# Substitutions in a minibinder against a cyanobacterial Fis family regulator

The target was a Fis family transcriptional regulator from Cyanophyceae, possibly a single domain of it.

Target sequence: MEPVTLTASAIAVLIATKAFEKTGEKLTESVWNSVEKFLAHLQRKDPKTAEAIAVVAKQPELAQQQPTAYGQQALIEKVENLIQNDRELRKLTEAIQTAVQAQPGAVVNMTKLAEKIGVVNQGTIIGQTNNFSL

Starting binder sequence: SEYVEEARAVLRRALNALDAHIEVIEEAAADGDSEQAVQLLRNFALMRLRDYIEEAIELLEKALAEQ

The predicted pose of the binder on its target:
């Protein structure tokens, strides 16, 4: 049985924007500590992306109203691009992924959330969906 | 009450978040980026710490309403 695999960037953004909290499931202190470390370093390396994440966390309707600036997919792509060229940020997103995988049921519920909002399906569908309409 | 325990957990997260952000702020200061260090501190206080405090207060208000 193979669930949809979420990237570390997707997990980090879904938690940091508080989208996962809407499911009602509580994340462990370990997960939140990892997310806060990631956010602290993100703020230094790309303050605009960090601020957009914080704004969406407070005003989730902006993700639909301004999807280029505040959409979950756009924010995940920005983080993904950053970690390709920044080993420190990449390790921090991987730490979040590891902490989430240690929490029973969290991966399944995160995957259901990602499918509901159309963010990630095995890492390839986002690229295919948008490859002709750019 | 359940709300009191949740408020305590939120404040623990706030304290851990403060520790993580202070580390990055101190790194910026050590690198000679004093203006960045000030902006990092200010942004954390305005964007994260205030929100944690407001959330904890909201939970405590719910706990008081149960009395």
């Amino acid at each position: 049985m193979e669930p949809v695999t979420l990237t570390a960037s997707a997990i980090a953004v879904l938690i940091a924007t508080k989208a996962f909290e809407k499911t009602g499931e509580k994340l462990t202190e370990s997960v939140w500590n990892s997310v806060e470390k990631f956010l602290a370093h993100l703020q230094r390396k790309d303050p605009k992306t960090a601020e957009a994440i914080a704004v969406v966390a407070k005003q989730p309707e902006l993700a639909q109203q301004q999807p280029t600036a505040y959409g979950q997919q756009a924010l995940i792509e920005k983080v993904e691009n950053l970690i390709q060229n920044d080993r420190e940020l990449r390790k921090l997103t991987e730490a979040i992924q590891t902490a989430v995988q240690a929490q029973p049921g969290a991966v399944v519920n995160m995957t259901k959330l990602a499918e509901k909002i159309g963010v990630v399906n095995q890492g390839t569908i986002i690229g295919q969906t948008n490859n002709f309409s750019l | 009450s359940e709300y009191v325990e949740e408020a305590r957990a939120v404040l623990r997260r706030a304290l851990n978040a403060l520790d993580a952000h202070i580390e990055v702020i101190e790194e910026a200061a050590a690198d000679g980026d004093s203006e960045q260090a000030v902006q990092l501190l200010r942004n954390f206080a305005l964007m994260r710490l205030r929100d944690y405090i407001e959330e904890a207060i909201e939970l405590l208000e719910k706990a008081l309403a149960e009395q």

All structures and binding outcomes here were predicted by computer, and none was measured.

## 1. A14G

The first candidate removed the methyl group of binder A14, a helix 1 residue with no persistent contact with the target. Predicted binding was essentially unchanged, and the starting design remained the incumbent. G14 did not engage the target either. Glycine usually destabilizes a helix, but no such cost showed in this comparison.

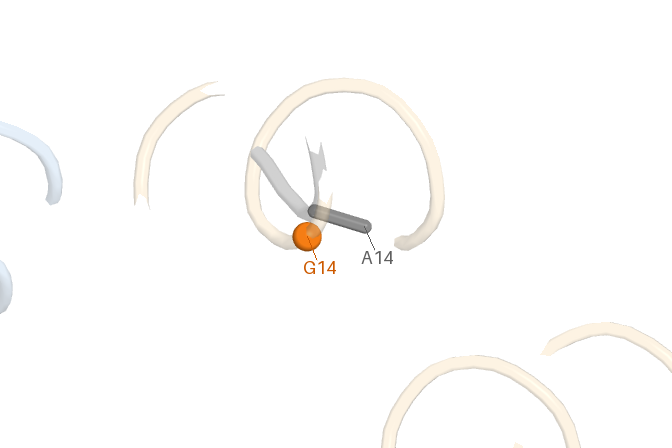
A14G, with the old side chain in gray and the new in orange; target residues, blue in close-ups, are too distant to appear here. Throughout, dashed lines are the polar contacts of just the one model drawn; a bond that most other predictions lack is treated as absent in the text.

## 2. A20Y

Binder A20, in helix 1, rested against target K37 and was replaced with tyrosine. The modelled interface deteriorated, so the alanine was retained.

Y20 spread across target N33, E36 and K37. New contacts appeared elsewhere, including a salt bridge from binder E55 to target K18. However, binder R12 came away from target E29, and binder N16 lost both its hydrogen bond to that glutamate and its packing against target N33. The bulky ring probably disturbed the seating of the preceding turns of helix 1.

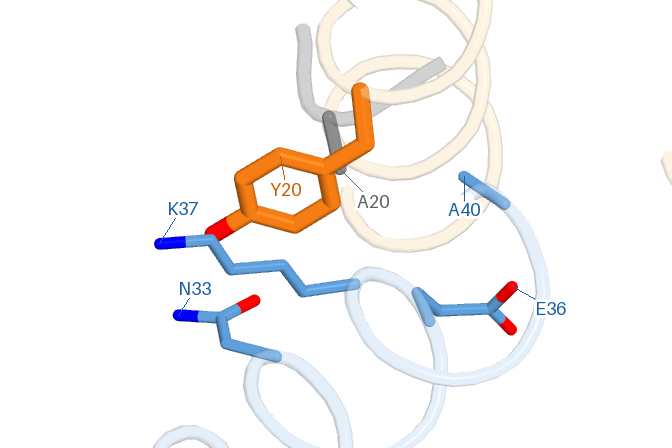
A20Y beside target N33, E36, K37 and A40.

## 3. Q36W

Near the start of helix 2, binder Q36 lay against target R44 and hydrogen-bonded to both its backbone and its side chain. Substituting tryptophan produced a large predicted loss, and the candidate was dropped.

W36 packed against target R44 and P47 but made neither hydrogen bond. Binder A28 also lost contact with target R44, and a new salt bridge from binder E55 to target K18 did not compensate. The indole likely both removed useful polar bonds and crowded the binder residues gathered around the arginine.

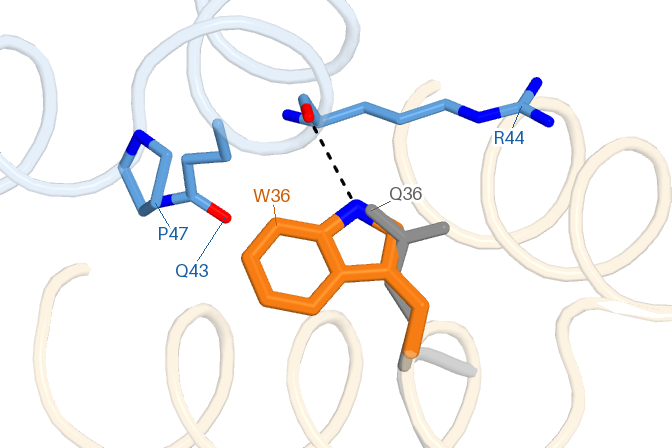
Q36W with target Q43, R44 and P47.

## 4. H21F

Phenylalanine replaced binder H21, a helix 1 residue that touched target A40. The candidate was expected to bind about as well as the incumbent and was not adopted.

F21 reached target L39 and Q43 as well as A40. Meanwhile, the salt bridge from binder E6 to target K26 disappeared, as did the contact between binder A28 and target R44. Broader local packing may have been offset by these losses, or may simply have added little.

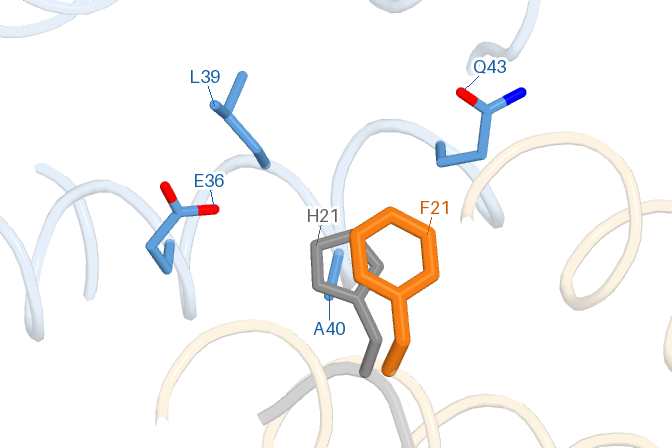
H21F among target E36, L39, A40 and Q43.

## 5. Q36S

Binder Q36, the helix 2 hydrogen-bonding partner of target R44, was next shortened to serine. This candidate was expected to be a weaker binder, so glutamine stayed.

S36 only grazed target R44, although binder N43 picked up a contact with target Q43. Serine is polar but was probably too short to reproduce the bonds of glutamine. Both replacements at this position lost those bonds, and the added bulk of tryptophan could explain why it fared worse.

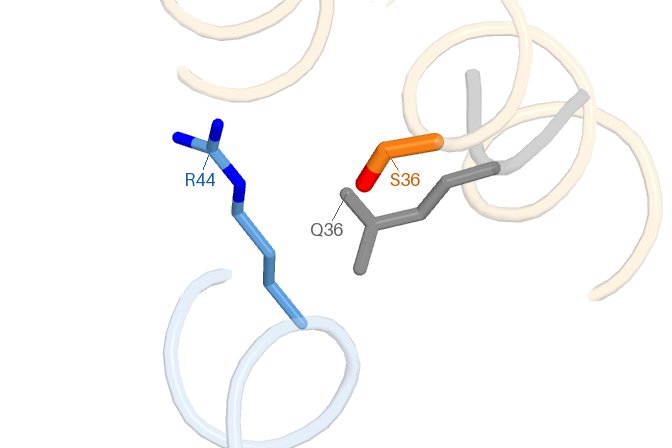
Q36S next to target R44.

## 6. R13Y

In helix 1, binder R13 formed a salt bridge with target E21 and leaned on target W32. Changing it to tyrosine gave a predicted loss, leaving the incumbent in place.

Y13 kept the contact with target W32 and added one with target E29, while binder N43 again met target Q43. The salt bridge was gone. With target E21 and E29 both nearby, a flexible, positively charged side chain plausibly suited this patch better than a neutral ring.

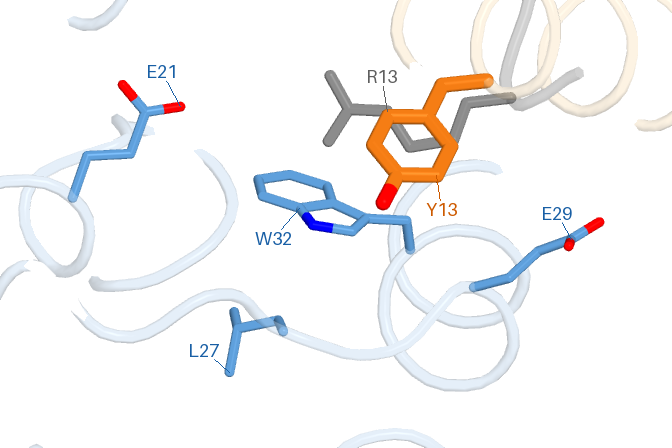
R13Y with target E21, L27, E29 and W32.

## 7. E6R

This substitution reversed the charge of binder E6, which sat early in helix 1 and paired with target K26. The modelled interface was neither better nor worse, and E6 was kept.

R6 now placed a positive charge near the target lysine. That a salt bridge could give way to like charges without an evident penalty suggested that the pair contributed little, perhaps because flexible side chains at the edge of an interface are well screened by water.

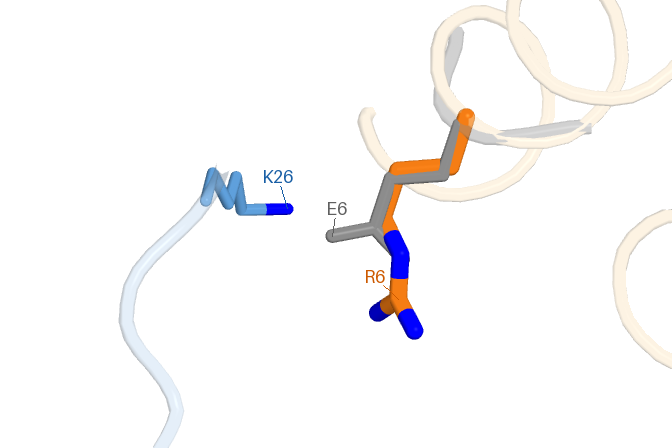
E6R near target K26.

## 8. L40V

Binder L40, in helix 2, packed against target Q43 and R44 and was trimmed to valine. The modelled interface improved, and this candidate became the incumbent.

V40 touched the same target residues, so the new contacts came from its neighbors. Binder Q39 hydrogen-bonded to the backbone and side chain of target Q43, and binder N43 packed against the same residue. The shorter side chain may have let helix 2 settle more snugly around this target glutamine.

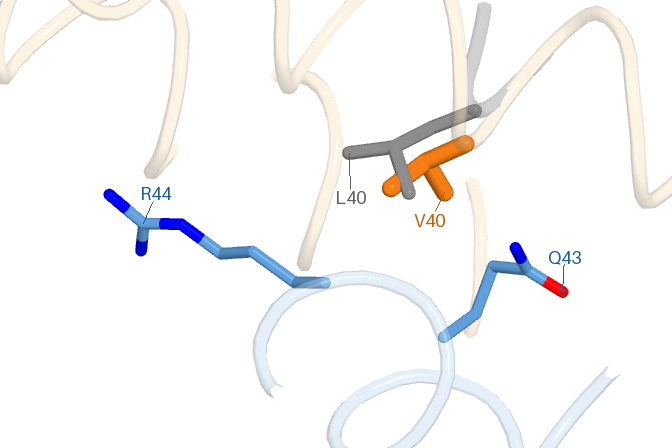
L40V alongside target Q43 and R44.

## 9. A30E

On the L40V background, glutamate replaced binder A30, which lay late in helix 1 without a lasting target contact. There was no appreciable predicted gain or loss, and the substitution was not carried forward. E30 also stayed clear of the target, so its charge apparently had no partner to exploit. A contact between binder N43 and target E51 lapsed without evident consequence.

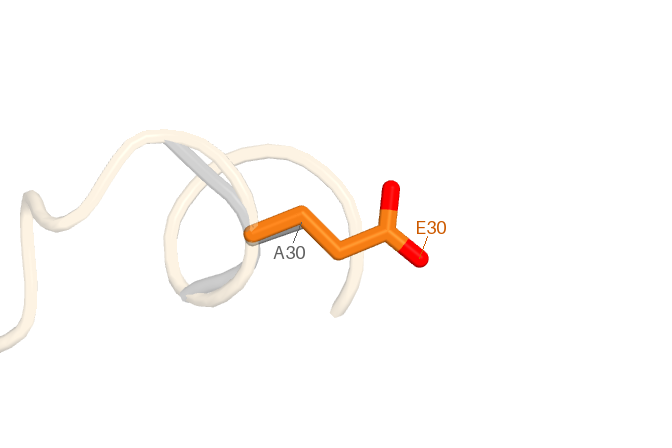
A30E, with no target residue near enough to be shown.

## 10. D19G

Binder D19, another helix 1 residue that did not engage the target, was changed to glycine. Predicted binding held level, and the L40V design remained the incumbent. G19 formed no stable contact either. As at binder positions 14 and 30, the side chain seemed to matter little to the modelled interface, although this did not establish that the fold would tolerate glycine.

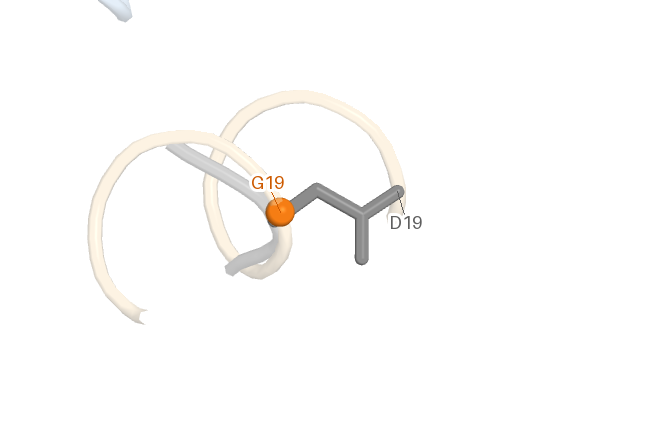
D19G, with no target residue within drawing range.

## 11. A37Q

Binder A37, in helix 2, had no consistent target contact and was replaced with glutamine. The candidate was expected to be a stronger binder, making A37Q/L40V the incumbent.

Q37 did not engage the target itself, but the interface rearranged. Binder H21 gained a hydrogen bond and packing with target E36, and binder L41 met target Q43. In exchange, binder Q36 lost its packing and its hydrogen bond with the side chain of target R44, and binder Q39 lost its bond to the backbone of target Q43. The benefit was probably indirect, through a shift in how the helices sat on the target. The contacts did not reveal how glutamine brought this about.

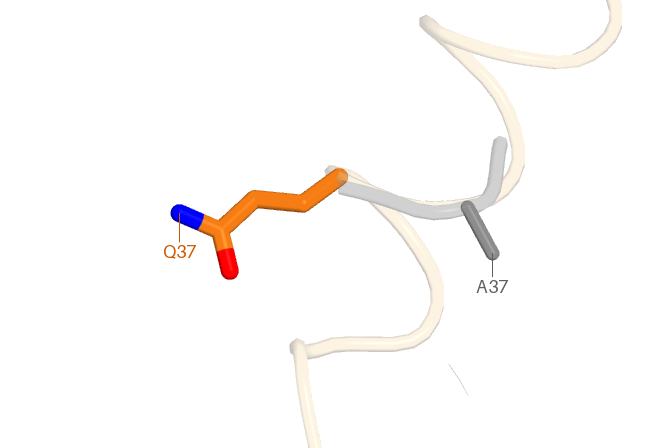
A37Q, with the old binder superimposed on the new pose and no target residue close enough to draw.

## 12. F44K

In the incumbent, binder F44 projected from helix 2 onto target L39, Q43, A50, E51 and A54. With lysine in its place, the modelled interface deteriorated, and the candidate was set aside.

K44 formed a salt bridge with target E51 and still touched target Q43, but no longer reached target L39, A50 or A54. Binder H21 also lost its hydrogen bond and packing with target E36. The new charge pair apparently could not repay the cost of uncovering a largely nonpolar patch.

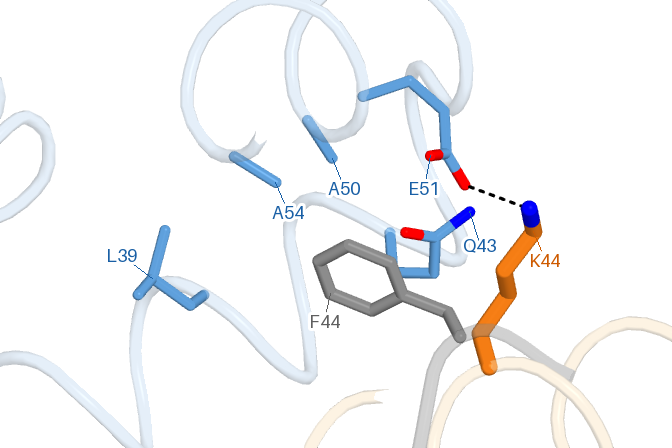
F44K among target L39, Q43, A50, E51 and A54.

## 13. A20V

Binder A20 in helix 1, still resting on target K37, was enlarged to valine. The predicted outcome was a tie, so the incumbent stood.

V20 kept the contact with target K37, while packing was lost between binder R12 and target E29 and between binder V24 and target R44. Taken with A20Y, this suggested that the position had room for a small branched side chain but accommodated a large ring poorly.

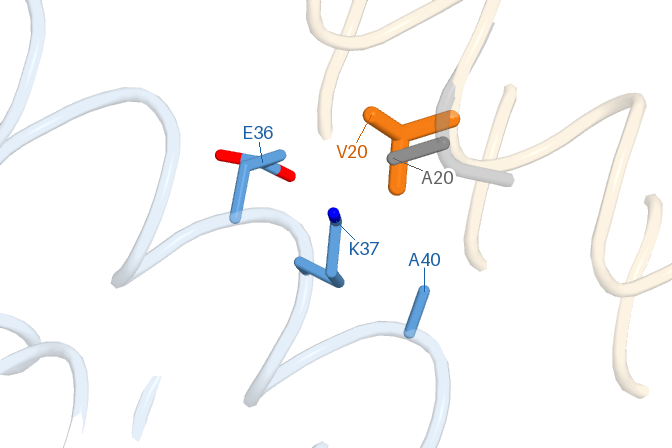
A20V beside target E36, K37 and A40.

## 14. F44M

Methionine was substituted for binder F44, the helix 2 residue covering target L39, Q43, A50, E51 and A54. The result was a predicted loss, and phenylalanine was retained.

M44 preserved most of that footprint but missed target L39. Binder R12 also stopped packing against target E29, as did binder H21 against target E36. Since both lysine and methionine lost target L39 and disturbed binder H21, the breadth and rigidity of the aromatic ring likely mattered in addition to its hydrophobicity.

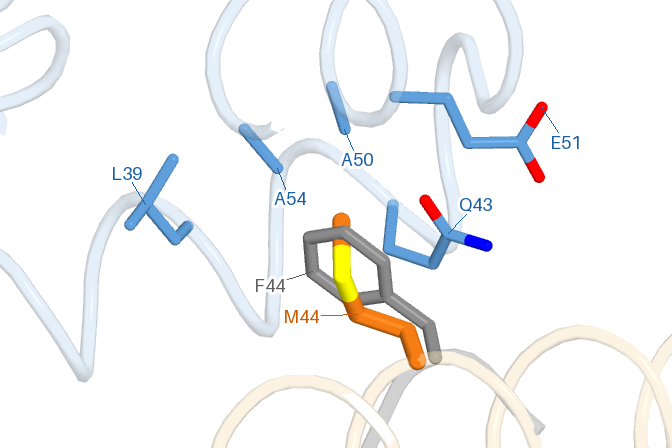
F44M with target L39, Q43, A50, E51 and A54.

## 15. V40Q

In the incumbent, binder V40 on helix 2 only brushed target Q43, P47 and E51. Exchanging it for glutamine left expected binding about the same, and valine stayed.

Q40 made similarly faint contact with target Q43 and P47. The position may have become permissive after the rearrangement that accompanied A37Q. Because glutamine is not small, the earlier predicted gain from L40V could not be read as a general need for a short side chain here.

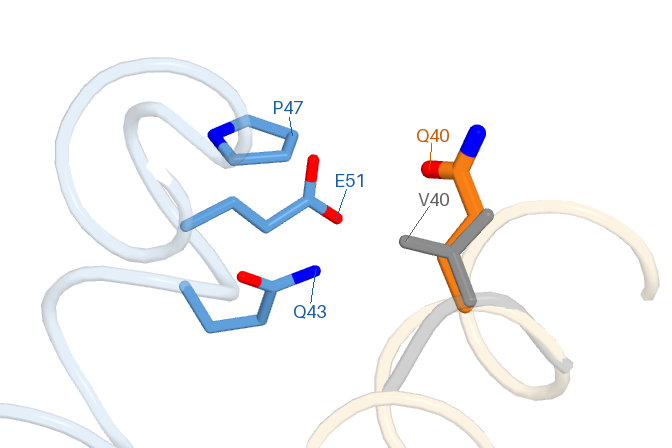
V40Q near target Q43, P47 and E51.

## 16. E27R

Binder E27, in helix 1, sat close to the like charge of target E88 and was switched to arginine. The candidate was expected to be a much weaker binder and was rejected.

R27 formed no salt bridge with target E88, nor any other lasting contact, and the binder adopted a different pose. One possibility was that the added positive charge upset the acidic part of the binder that received target R44, but the contacts did not establish a cause.

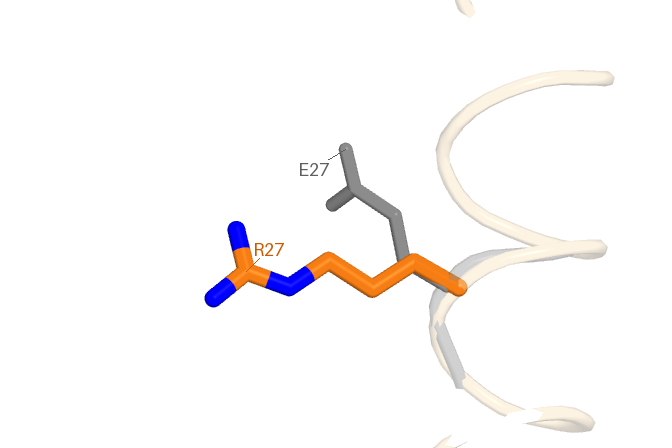
E27R, with the old binder overlaid on the new pose and no target residue near enough to appear.

## The final design

The best design was A37Q/L40V, expected to be a much stronger binder than the starting sequence, and its interface was predicted with confidence.

Final binder sequence: SEYVEEARAVLRRALNALDAHIEVIEEAAADGDSEQQVQVLRNFALMRLRDYIEEAIELLEKALAEQ

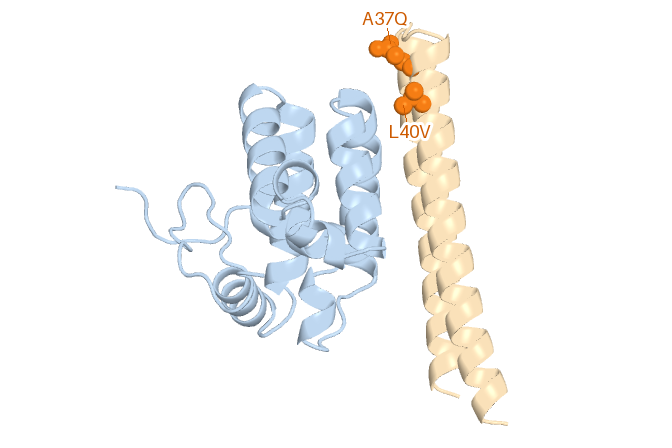
The whole final complex, with the target in pale blue, the binder in pale orange and the substituted side chains Q37 and V40 as orange spheres.

## What the predictions favored against this target

On helix 2, the predictions favored an aromatic ring at binder position 44, covering the patch around target L39, A50 and A54. Charged and polar residues followed it: binder R48 and Y52 engaged target E36, binder D51 and E54 paired with target K58, and binder E55 paired with target K18. Target R44 was held by the acidic binder residues D31 and D33, with nonpolar packing from binder V24, A28 and L41. Apart from F44, these roles rested on modelled contacts alone.

On helix 1, the favored residues were arginine at binder position 13, against target W32, and a small side chain at 20, against target K37. Binder N16 hydrogen-bonded to target E29 and N33, and binder H21 to target E36. Both predicted gains came from the early part of helix 2, where valine at 40 and then glutamine at 37 seemed to work by repositioning other residues. Glutamine was also preferred at binder position 36, though it was tested only before its contacts with target R44 faded.

The predictions argued against bulky rings at binder positions 20 and 36, serine at 36, tyrosine at 13, and flexible replacements for F44. They also favored keeping binder E27 despite its apparent repulsion with target E88, since arginine there changed the pose and brought a large predicted loss.